# Editing a minibinder against a DUF2441 domain-containing protein

The target was a DUF2441 domain-containing protein from Burkholderiaceae, possibly just one domain of it: MARYFHVDRRARFVAGQAVELSRPDLAAVPDLAQHFNGLFPAGVSAHGMQYLNLDVKAGNGEPATELIWEYVRRAHFPDRPSRFTATCAWRDLDEARAWRSRAGMPNAKIWTLGAAEGFIANMSLLHVGTSTLRASQFAHAYWAGEQGPELDGMPPPCWEVLLCGPITVGDEV

The starting design was a 66-residue minibinder: MLYNLTPEEQDRLYRKGLEFLEKNADTPDFRYLLSVVQYMDPEDAVAMLQKQFESIEDIRAFIEAD

The two are predicted to dock like this:
């Protein structure tokens, strides 16, 4: 078991809690429920709950980008944990605090998480406005655990950890 | 974002919207909304909640009600 740091954007965690997967309540739309259960039979993380239920074109296209990443993962990197079922975390507290500040959430709590060793990937690749061909190249680099191509204007890498399996919330830091 | 709510109005919609959904979760459509909205970042939750209204005036009436 390793220790990680999670920025609790939604203020939902309490100390000692097991992190669990969830399902949208689709009782009124059974055909959509069947589709969801086919894709995510064990449910999804909070990240998955957000991005599966937003308009596909919301914001700057982030939900569409998340789907591109997931289908590239399914096609080429099926042994990697899905962003829709994983909890995102950081390897050290300073990285978690830096990300909290850049994300504009200075008051979000940070928790320690106990989990098995996670998958480390460059989150910056999801946030680069680019062509669909380049985005698919970035998705491959992400799932390979690589930094990505060195292009003018690329943001610095941001090494997130995708945690899956049993995760326990530790102490607030 | 469908409507030009002030930051204060957005915050009130977020808080009162979640409270309303929690109190009325025996209705299937509100159960669905609660099940997803509670996991969204506040700005995304507000965007989804706004879609449930027909006008900015209806939103303002909702957030001002006690």
């Amino acid at each position: 078991m390793a220790r990680y740091f999670h920025v609790d954007r939604r203020a939902r965690f309490v100390a000692g809690q097991a992190v669990e997967l969830s399902r949208p309540d689709l009782a009124a739309v059974p055909d959509l429920a069947q589709h969801f259960n086919g894709l995510f039979p064990a449910g999804v993380s909070a990240h998955g709950m957000q991005y599966l239920n937003l308009d596909v074109k919301a914001g700057n296209g982030e939900p569409a980008t998340e789907l591109i990443w997931e289908y590239v993962r399914r096609a080429h990197f099926p042994d990697r944990p899905s962003r829709f079922t994983a909890t995102c975390a950081w390897r050290d507290l300073d990285e978690a605090r830096a990300w909290r500040s850049r994300a504009g959430m200075p008051n979000a709590k940070i928790w320690t998480l106990g989990a098995a060793e996670g998958f480390i990937a460059n989150m910056s690749l999801l946030h680069v406005g680019t062509s669909t061909l380049r985005a698919s190249q970035f998705a491959h680099a992400y799932w390979a655990g690589e930094q990505g191509p060195e292009l003018d204007g690329m943001p610095p890498p941001c090494w997130e950890v995708l945690l899956c399996g049993p995760i326990t919330v530790g102490d607030e830091v | 974002m469908l409507y030009n709510l002030t930051p204060e109005e957005q915050d009130r919609l977020y808080r009162k919207g979640l409270e309303f959904l929690e109190k009325n979760a025996d209705t299937p459509d509100f159960r669905y909304l609660l099940s997803v909205v509670q996991y969204m970042d506040p700005e995304d939750a507000v965007a989804m909640l706004q879609k449930q209204f027909e006008s900015i005036e209806d939103i303002r009436a909702f957030i001002e009600a006690d």

The site combined charged target loops, bearing Arg9, Arg10, Arg12, Asp25 and Asp55, with a helical patch formed by target Ala46, Met49, Gln50 and Asn53. The binder met it with helix 2 (Arg31, Tyr32, Ser35, Val36, Gln38 and Tyr39), the following loop (Met40 and Asp41) and helix 3 (Asp44 and Lys51). Below, residues belong to the binder unless marked as the target's.

Nothing was measured in a lab: every structure was predicted, and every effect was judged from the computed interface. Each step edited the best design so far, called the incumbent, and was compared with it.

Step 1. Met48 to Thr, in helix 3, gave a predicted loss. The methionine had only grazed target Asn53, yet with threonine the binder could no longer be placed reliably. A short, beta-branched residue may have suited the helix less well, since so light a contact explained little.

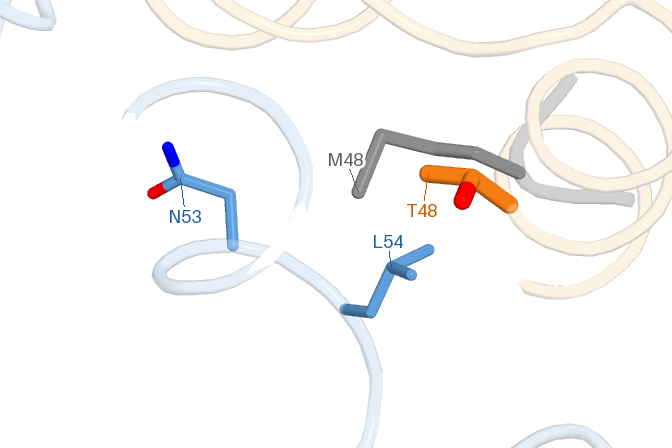
Met48 to Thr is shown near target Asn53 and Leu54, with the old side chain gray, the new one orange and target residues blue. The close-ups each come from a single predicted structure, whose polar contacts are dashed; only those that persist from model to model count as bonds in the text.

Step 2. Ser35 to Asp, in helix 2, brought a large predicted loss. The serine had nestled against target Pro24 and Asp25 and hydrogen-bonded to the latter's backbone. The variant had no dependable docking, plausibly because aspartate added bulk, removed the hydroxyl and put a negative charge beside another.

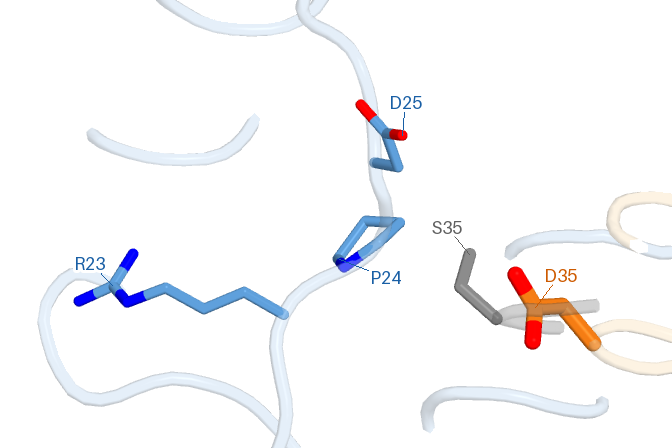
Ser35 to Asp is shown with target Arg23, Pro24 and Asp25.

Step 3. Asp29 to Lys, also in helix 2, produced a predicted gain and became the incumbent. Neither side chain held a steady contact with the target, although Tyr32 now packed against target Asn53. The charge reversal may have suited a helix passing the acidic target Asp25, but the contacts offered no direct explanation.

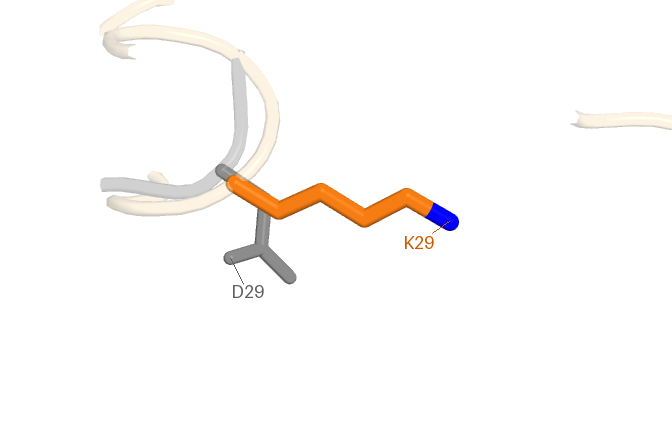
Asp29 to Lys is shown with no target residue close enough to draw.

Step 4. Met48 to Lys resulted in a predicted loss. In the incumbent, the methionine rested against target Asn53; the lysine hydrogen-bonded to that residue's backbone and formed a salt bridge with target Asp55. However, Tyr32 lost its hydrogen bond and packing with target Asn53, and Tyr39 lost its packing with target Ser22. The new polar contacts apparently did not repay what was given up elsewhere.

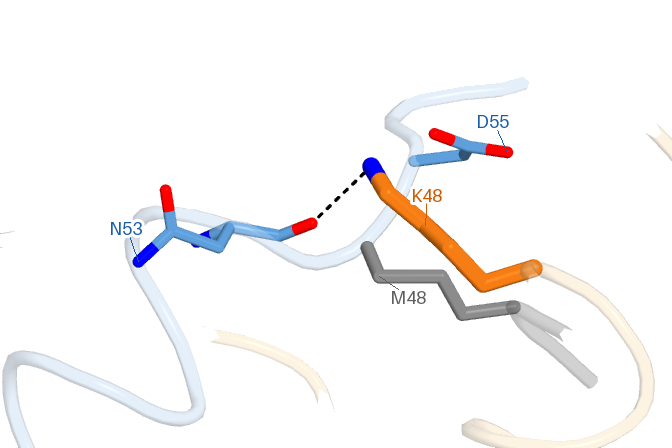
Met48 to Lys is shown with target Asn53 and Asp55.

Step 5. Tyr32 to Val, Met40 to Asp, Asp41 to Tyr and Lys51 to Glu together caused a large predicted loss, leaving the binding mode uncertain. Tyr32 had lain against target Leu26 and Asn53, and Met40 against target Gln50, Asn53 and Leu54. Asp41 had formed salt bridges with target Arg9 and Arg10, and Lys51 with target Asp55. Packing and charge pairing probably both suffered, though no single edit could be blamed.

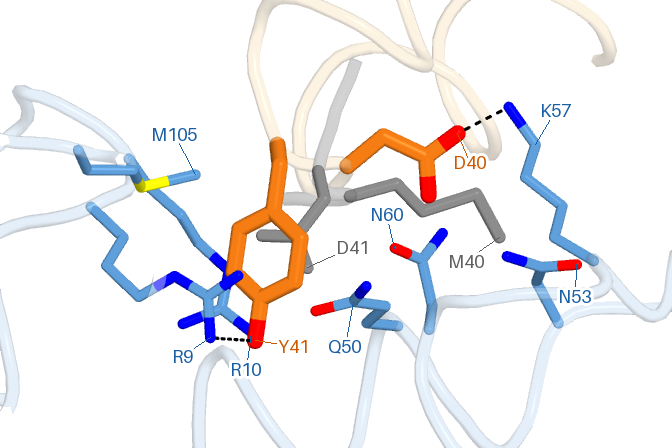
Asp41 to Tyr and Met40 to Asp are shown with target residues including Arg9, Arg10, Gln50 and Asn53.

Step 6. Arg31 to Leu, Asp41 to Glu and Met48 to Glu gave a large predicted loss, and no trustworthy complex emerged. Leucine could not reproduce the salt bridge from Arg31 to target Asp25. Glu41 kept its charge but may have been too long for the arrangement with target Arg9, Arg10 and Gln50, while Glu48 put an acid where methionine had met target Asn53.

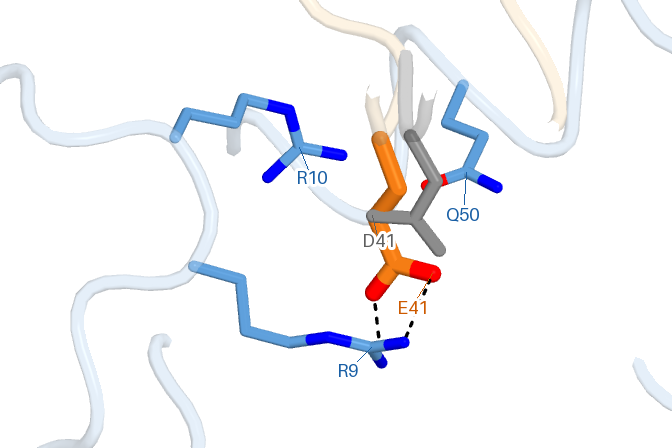
Asp41 to Glu is shown with target Arg9, Arg10 and Gln50.

Step 7. Ser35 to Asn led to a large predicted loss, with the binder's placement unresolved. Because asparagine is neutral, charge repulsion could not explain both this result and step 2. More likely, the space against target Pro24 and Asp25 favored a small side chain with a hydroxyl to offer the target backbone.

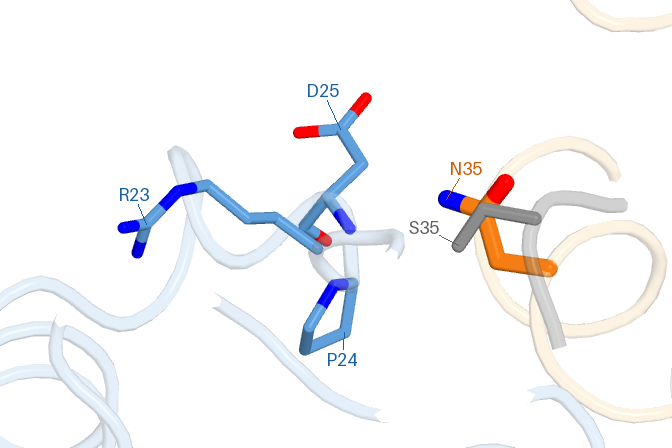
Ser35 to Asn is shown beside target Arg23, Pro24 and Asp25.

Step 8. Tyr32 to Arg, Gln38 to Trp, Met40 to Ala and Met48 to Gln amounted to a large predicted loss. Gln38 had only brushed target Arg12 in the incumbent, whereas the other three had all packed around target Asn53. Stripping away that aromatic and nonpolar cover was a possible cause, but the modelled complex was too uncertain to tell.

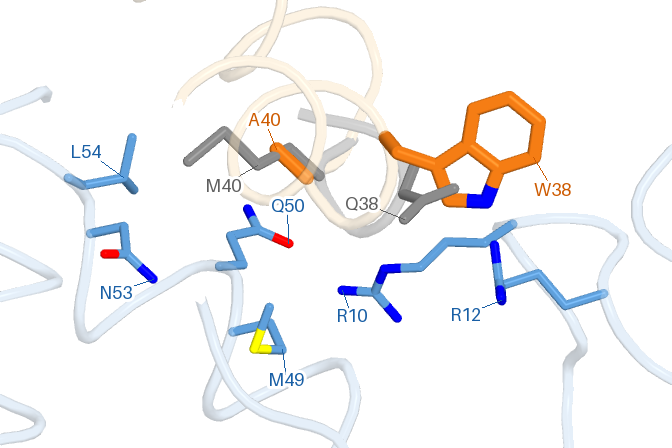
Met40 to Ala and Gln38 to Trp are overlaid on the earlier pose, near target Arg12, Gln50, Asn53 and Leu54.

Step 9. For Arg31 to His, Gln38 to Gly and Lys51 to Leu, the result was a large predicted loss. The edits removed the salt-bridge partners of target Asp25 and Asp55, and glycine may also have loosened helix 2. The binder found no convincing position, and these effects could not be separated.

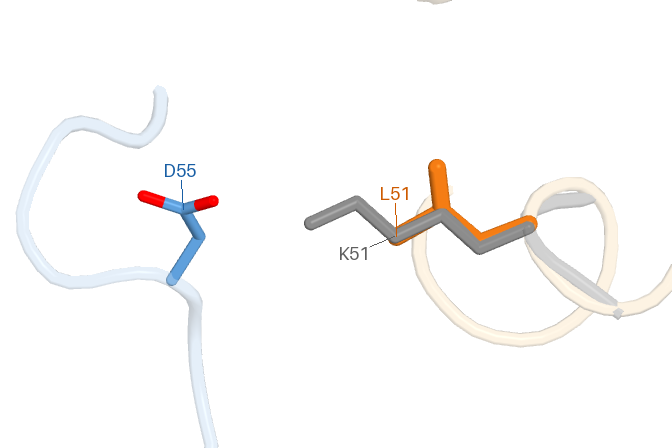
Lys51 to Leu is overlaid on the earlier pose beside target Asp55.

Step 10. Gln38 to Glu, Asp44 to Glu and Met48 to Lys delivered a predicted gain, and all three were carried forward. Glu38 still only skimmed target Arg12, Glu44 kept the hydrogen bond to target Gln50 and the packing with target Leu54, and Lys48 bonded to the backbone of target Asn53. Elsewhere, Pro28 reached target Ala28, Tyr32 exchanged its contacts with target Asn53 for packing against target Asp25, and Val36 left target Pro24. Since Lys48 alone had been a loss in step 4, the gain presumably depended on one or both glutamates, perhaps through a better match to the target's arginine-rich loop.

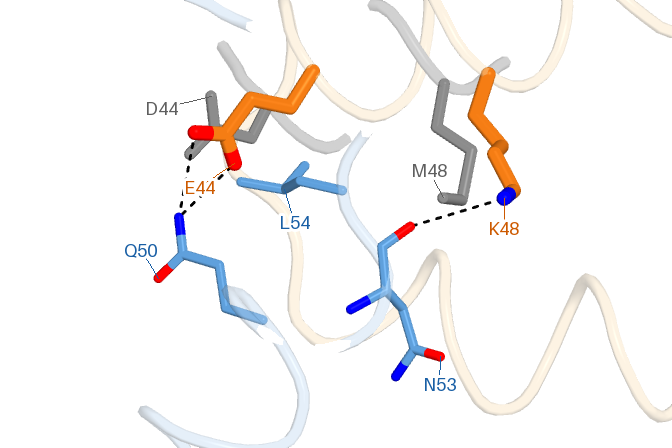
Asp44 to Glu and Met48 to Lys are shown with target Gln50, Asn53 and Leu54.

Step 11. Arg31 to Lys caused a large predicted loss. The arginine had both lain against target Asp25 and formed a salt bridge with it, and with lysine the docking became unreliable. Positive charge alone seemed insufficient, probably because arginine's flat guanidinium group offers reach and hydrogen-bond geometry that lysine's amine lacks.

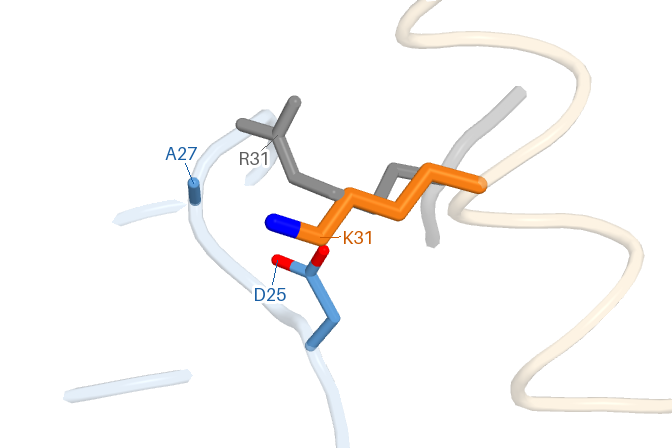
Arg31 to Lys is shown with target Asp25 and Ala27.

Step 12. Tyr39 to His, Glu44 to Gln and Lys48 to Glu came out as a large predicted loss. Tyr39 had hydrogen-bonded to target Arg12 and Ser22 and packed among target Arg12, Ala46, Met49 and Gln50. The smaller histidine kept the backbone hydrogen bond to target Arg10 but packed only with target Ser22 and Met49. Gln44 and Glu48 still touched the target, but the hydrogen bonds to its Gln50 and Asn53 were gone, and Pro28 left target Ala28. New contacts from Tyr32, Glu38 and Met40 evidently did not compensate.

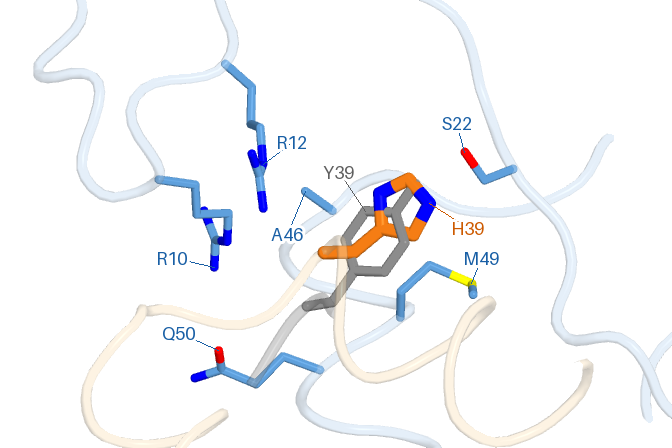
Tyr39 to His is shown with target Arg10, Arg12, Ser22, Ala46, Met49 and Gln50.

Step 13. Arg31 to Tyr, Ser35 to Ala, Tyr39 to Phe and Lys48 to Arg yielded a large predicted loss and no well-defined complex. The set removed the charge facing target Asp25, the serine hydroxyl beside it and the tyrosine hydroxyl near target Arg12 and Ser22. Losing those polar groups was a likely cause, although the bulkier Arg48 near target Asn53 could also have contributed.

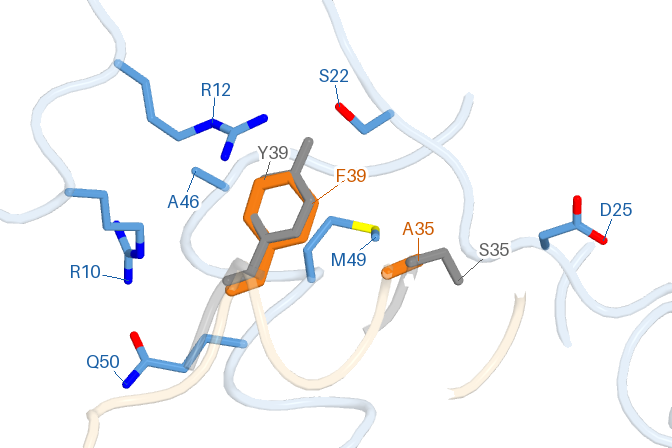
Tyr39 to Phe and Ser35 to Ala are overlaid on the earlier pose, near target Arg12, Ser22, Asp25 and Met49.

Step 14. Gln10 to Ser, Val36 to Ile, Leu49 to Phe and Asp66 to Asn gave a predicted gain and formed the new incumbent. Only position 36 steadily touched the target, packing against its Asn53 before and after. Isoleucine may have filled that space better, or the edits in helix 1, helix 3 and the tail may have helped the fold. The contacts did not settle the question.

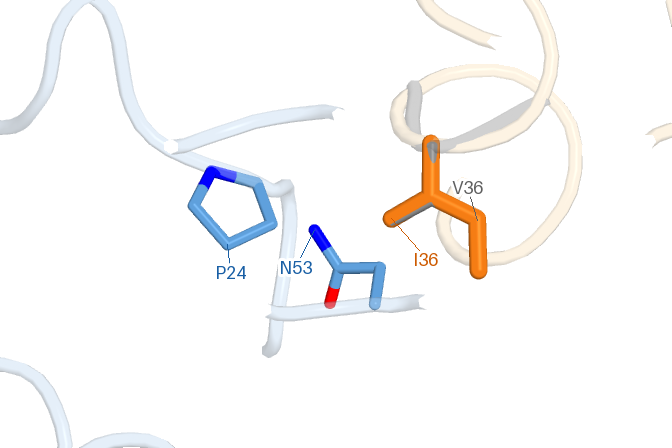
Val36 to Ile is shown with target Pro24 and Asn53.

Step 15. With Pro28 to Ile, Tyr39 to Gln and Asp41 to His came a large predicted loss, and the binder's position was left in doubt. Pro28 had touched target Ala28, Tyr39 had packed among target Arg12, Ala46 and Met49, and Asp41 had paired with target Arg9 and Arg10. Removing both the ring and the acid plausibly undermined the hold on the arginine-rich loop.

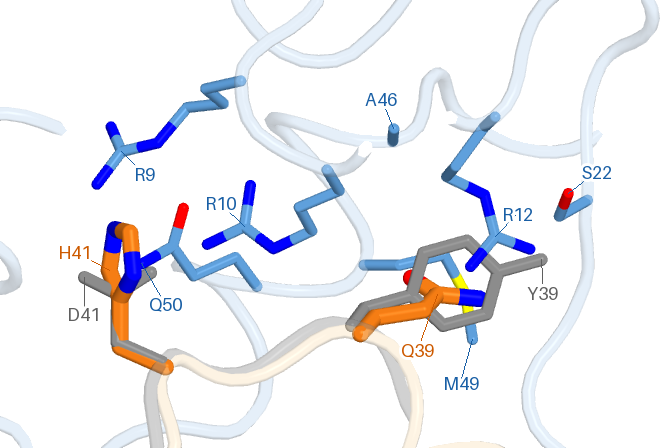
Tyr39 to Gln and Asp41 to His are overlaid on the earlier pose, near target Arg9, Arg10, Arg12 and Ser22.

Step 16. Pro28 to Val, Lys29 to Gln, Tyr39 to Val and Glu44 to His produced a large predicted loss, without a credible docking. Pro28 and, faintly, Lys29 had touched target Ala28, while Glu44 had bonded to target Gln50. Valine probably could not span the space between target Ser22 and Met49 as Tyr39 had, though its share of the loss was unknown.

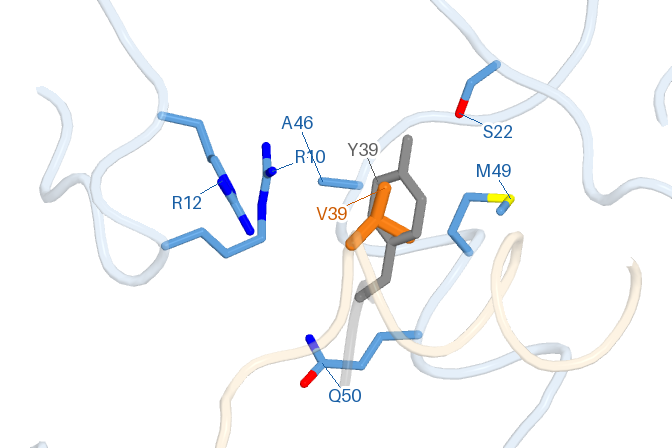
Tyr39 to Val is shown with target Arg10, Arg12, Ser22, Ala46, Met49 and Gln50.

Step 17. Lys29 to Thr, Glu44 to Asp and Ile59 to Phe registered a large predicted loss. The shorter Asp44 stayed against target Leu54 but lacked the hydrogen bond to target Gln50, and neither Thr29 nor Phe59, in helix 4, made steady target contact. Ile36 gained packing with target Pro24 and Glu38 a salt bridge with target Arg12, while Arg31 and Tyr32 stopped packing against target Asp25. Aspartate had reached target Gln50 in the starting design, so a shift of the binder seemed a likelier explanation than length alone.

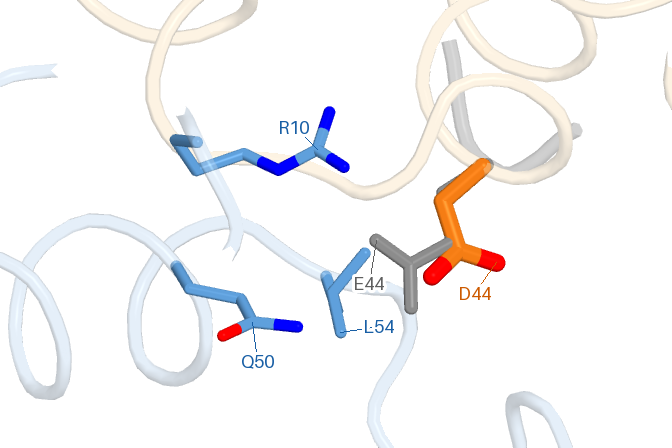
Glu44 to Asp is shown with target Arg10, Gln50 and Leu54.

The best design overall was the incumbent from step 14, a large predicted gain over the start, with a confidently modelled interface. It carried Gln10 to Ser, Asp29 to Lys, Val36 to Ile, Gln38 to Glu, Asp44 to Glu, Met48 to Lys, Leu49 to Phe and Asp66 to Asn.

Its sequence was: MLYNLTPEESDRLYRKGLEFLEKNADTPKFRYLLSIVEYMDPEEAVAKFQKQFESIEDIRAFIEAN

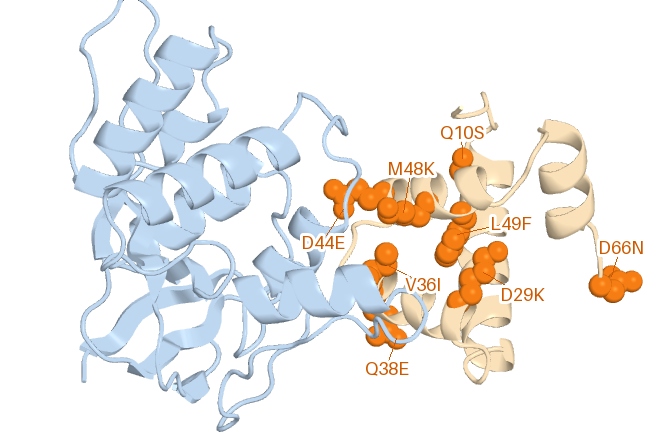
The final complex is shown with the target pale blue, the binder pale orange and side chains that differ from the start as orange spheres.

The predictions favored a binder that held the target's Pro24 and Asp25 loop with arginine at 31 and a small, hydrogen-bonding serine at 35. These were the clearest preferences, because even conservative single edits there brought large predicted losses. Grouped edits suggested, less directly, a tyrosine at 39 for both packing and hydrogen bonds, a nonpolar methionine at 40 against target Asn53 and Leu54, and an aromatic ring at 32 against target Leu26. They also pointed to matched charges, with Asp41 facing target Arg9 and Arg10 and Lys51 facing target Asp55.

Every predicted gain left that core intact and changed its surroundings. Lysine at 29 helped on its own, whereas isoleucine at 36, glutamates at 38 and 44 and lysine at 48 were favored only as parts of combinations. The predictions argued against enlarging Ser35, replacing Arg31 even with another base, shrinking Tyr39, removing the paired charges, or accepting a new salt bridge without checking which contacts were lost elsewhere.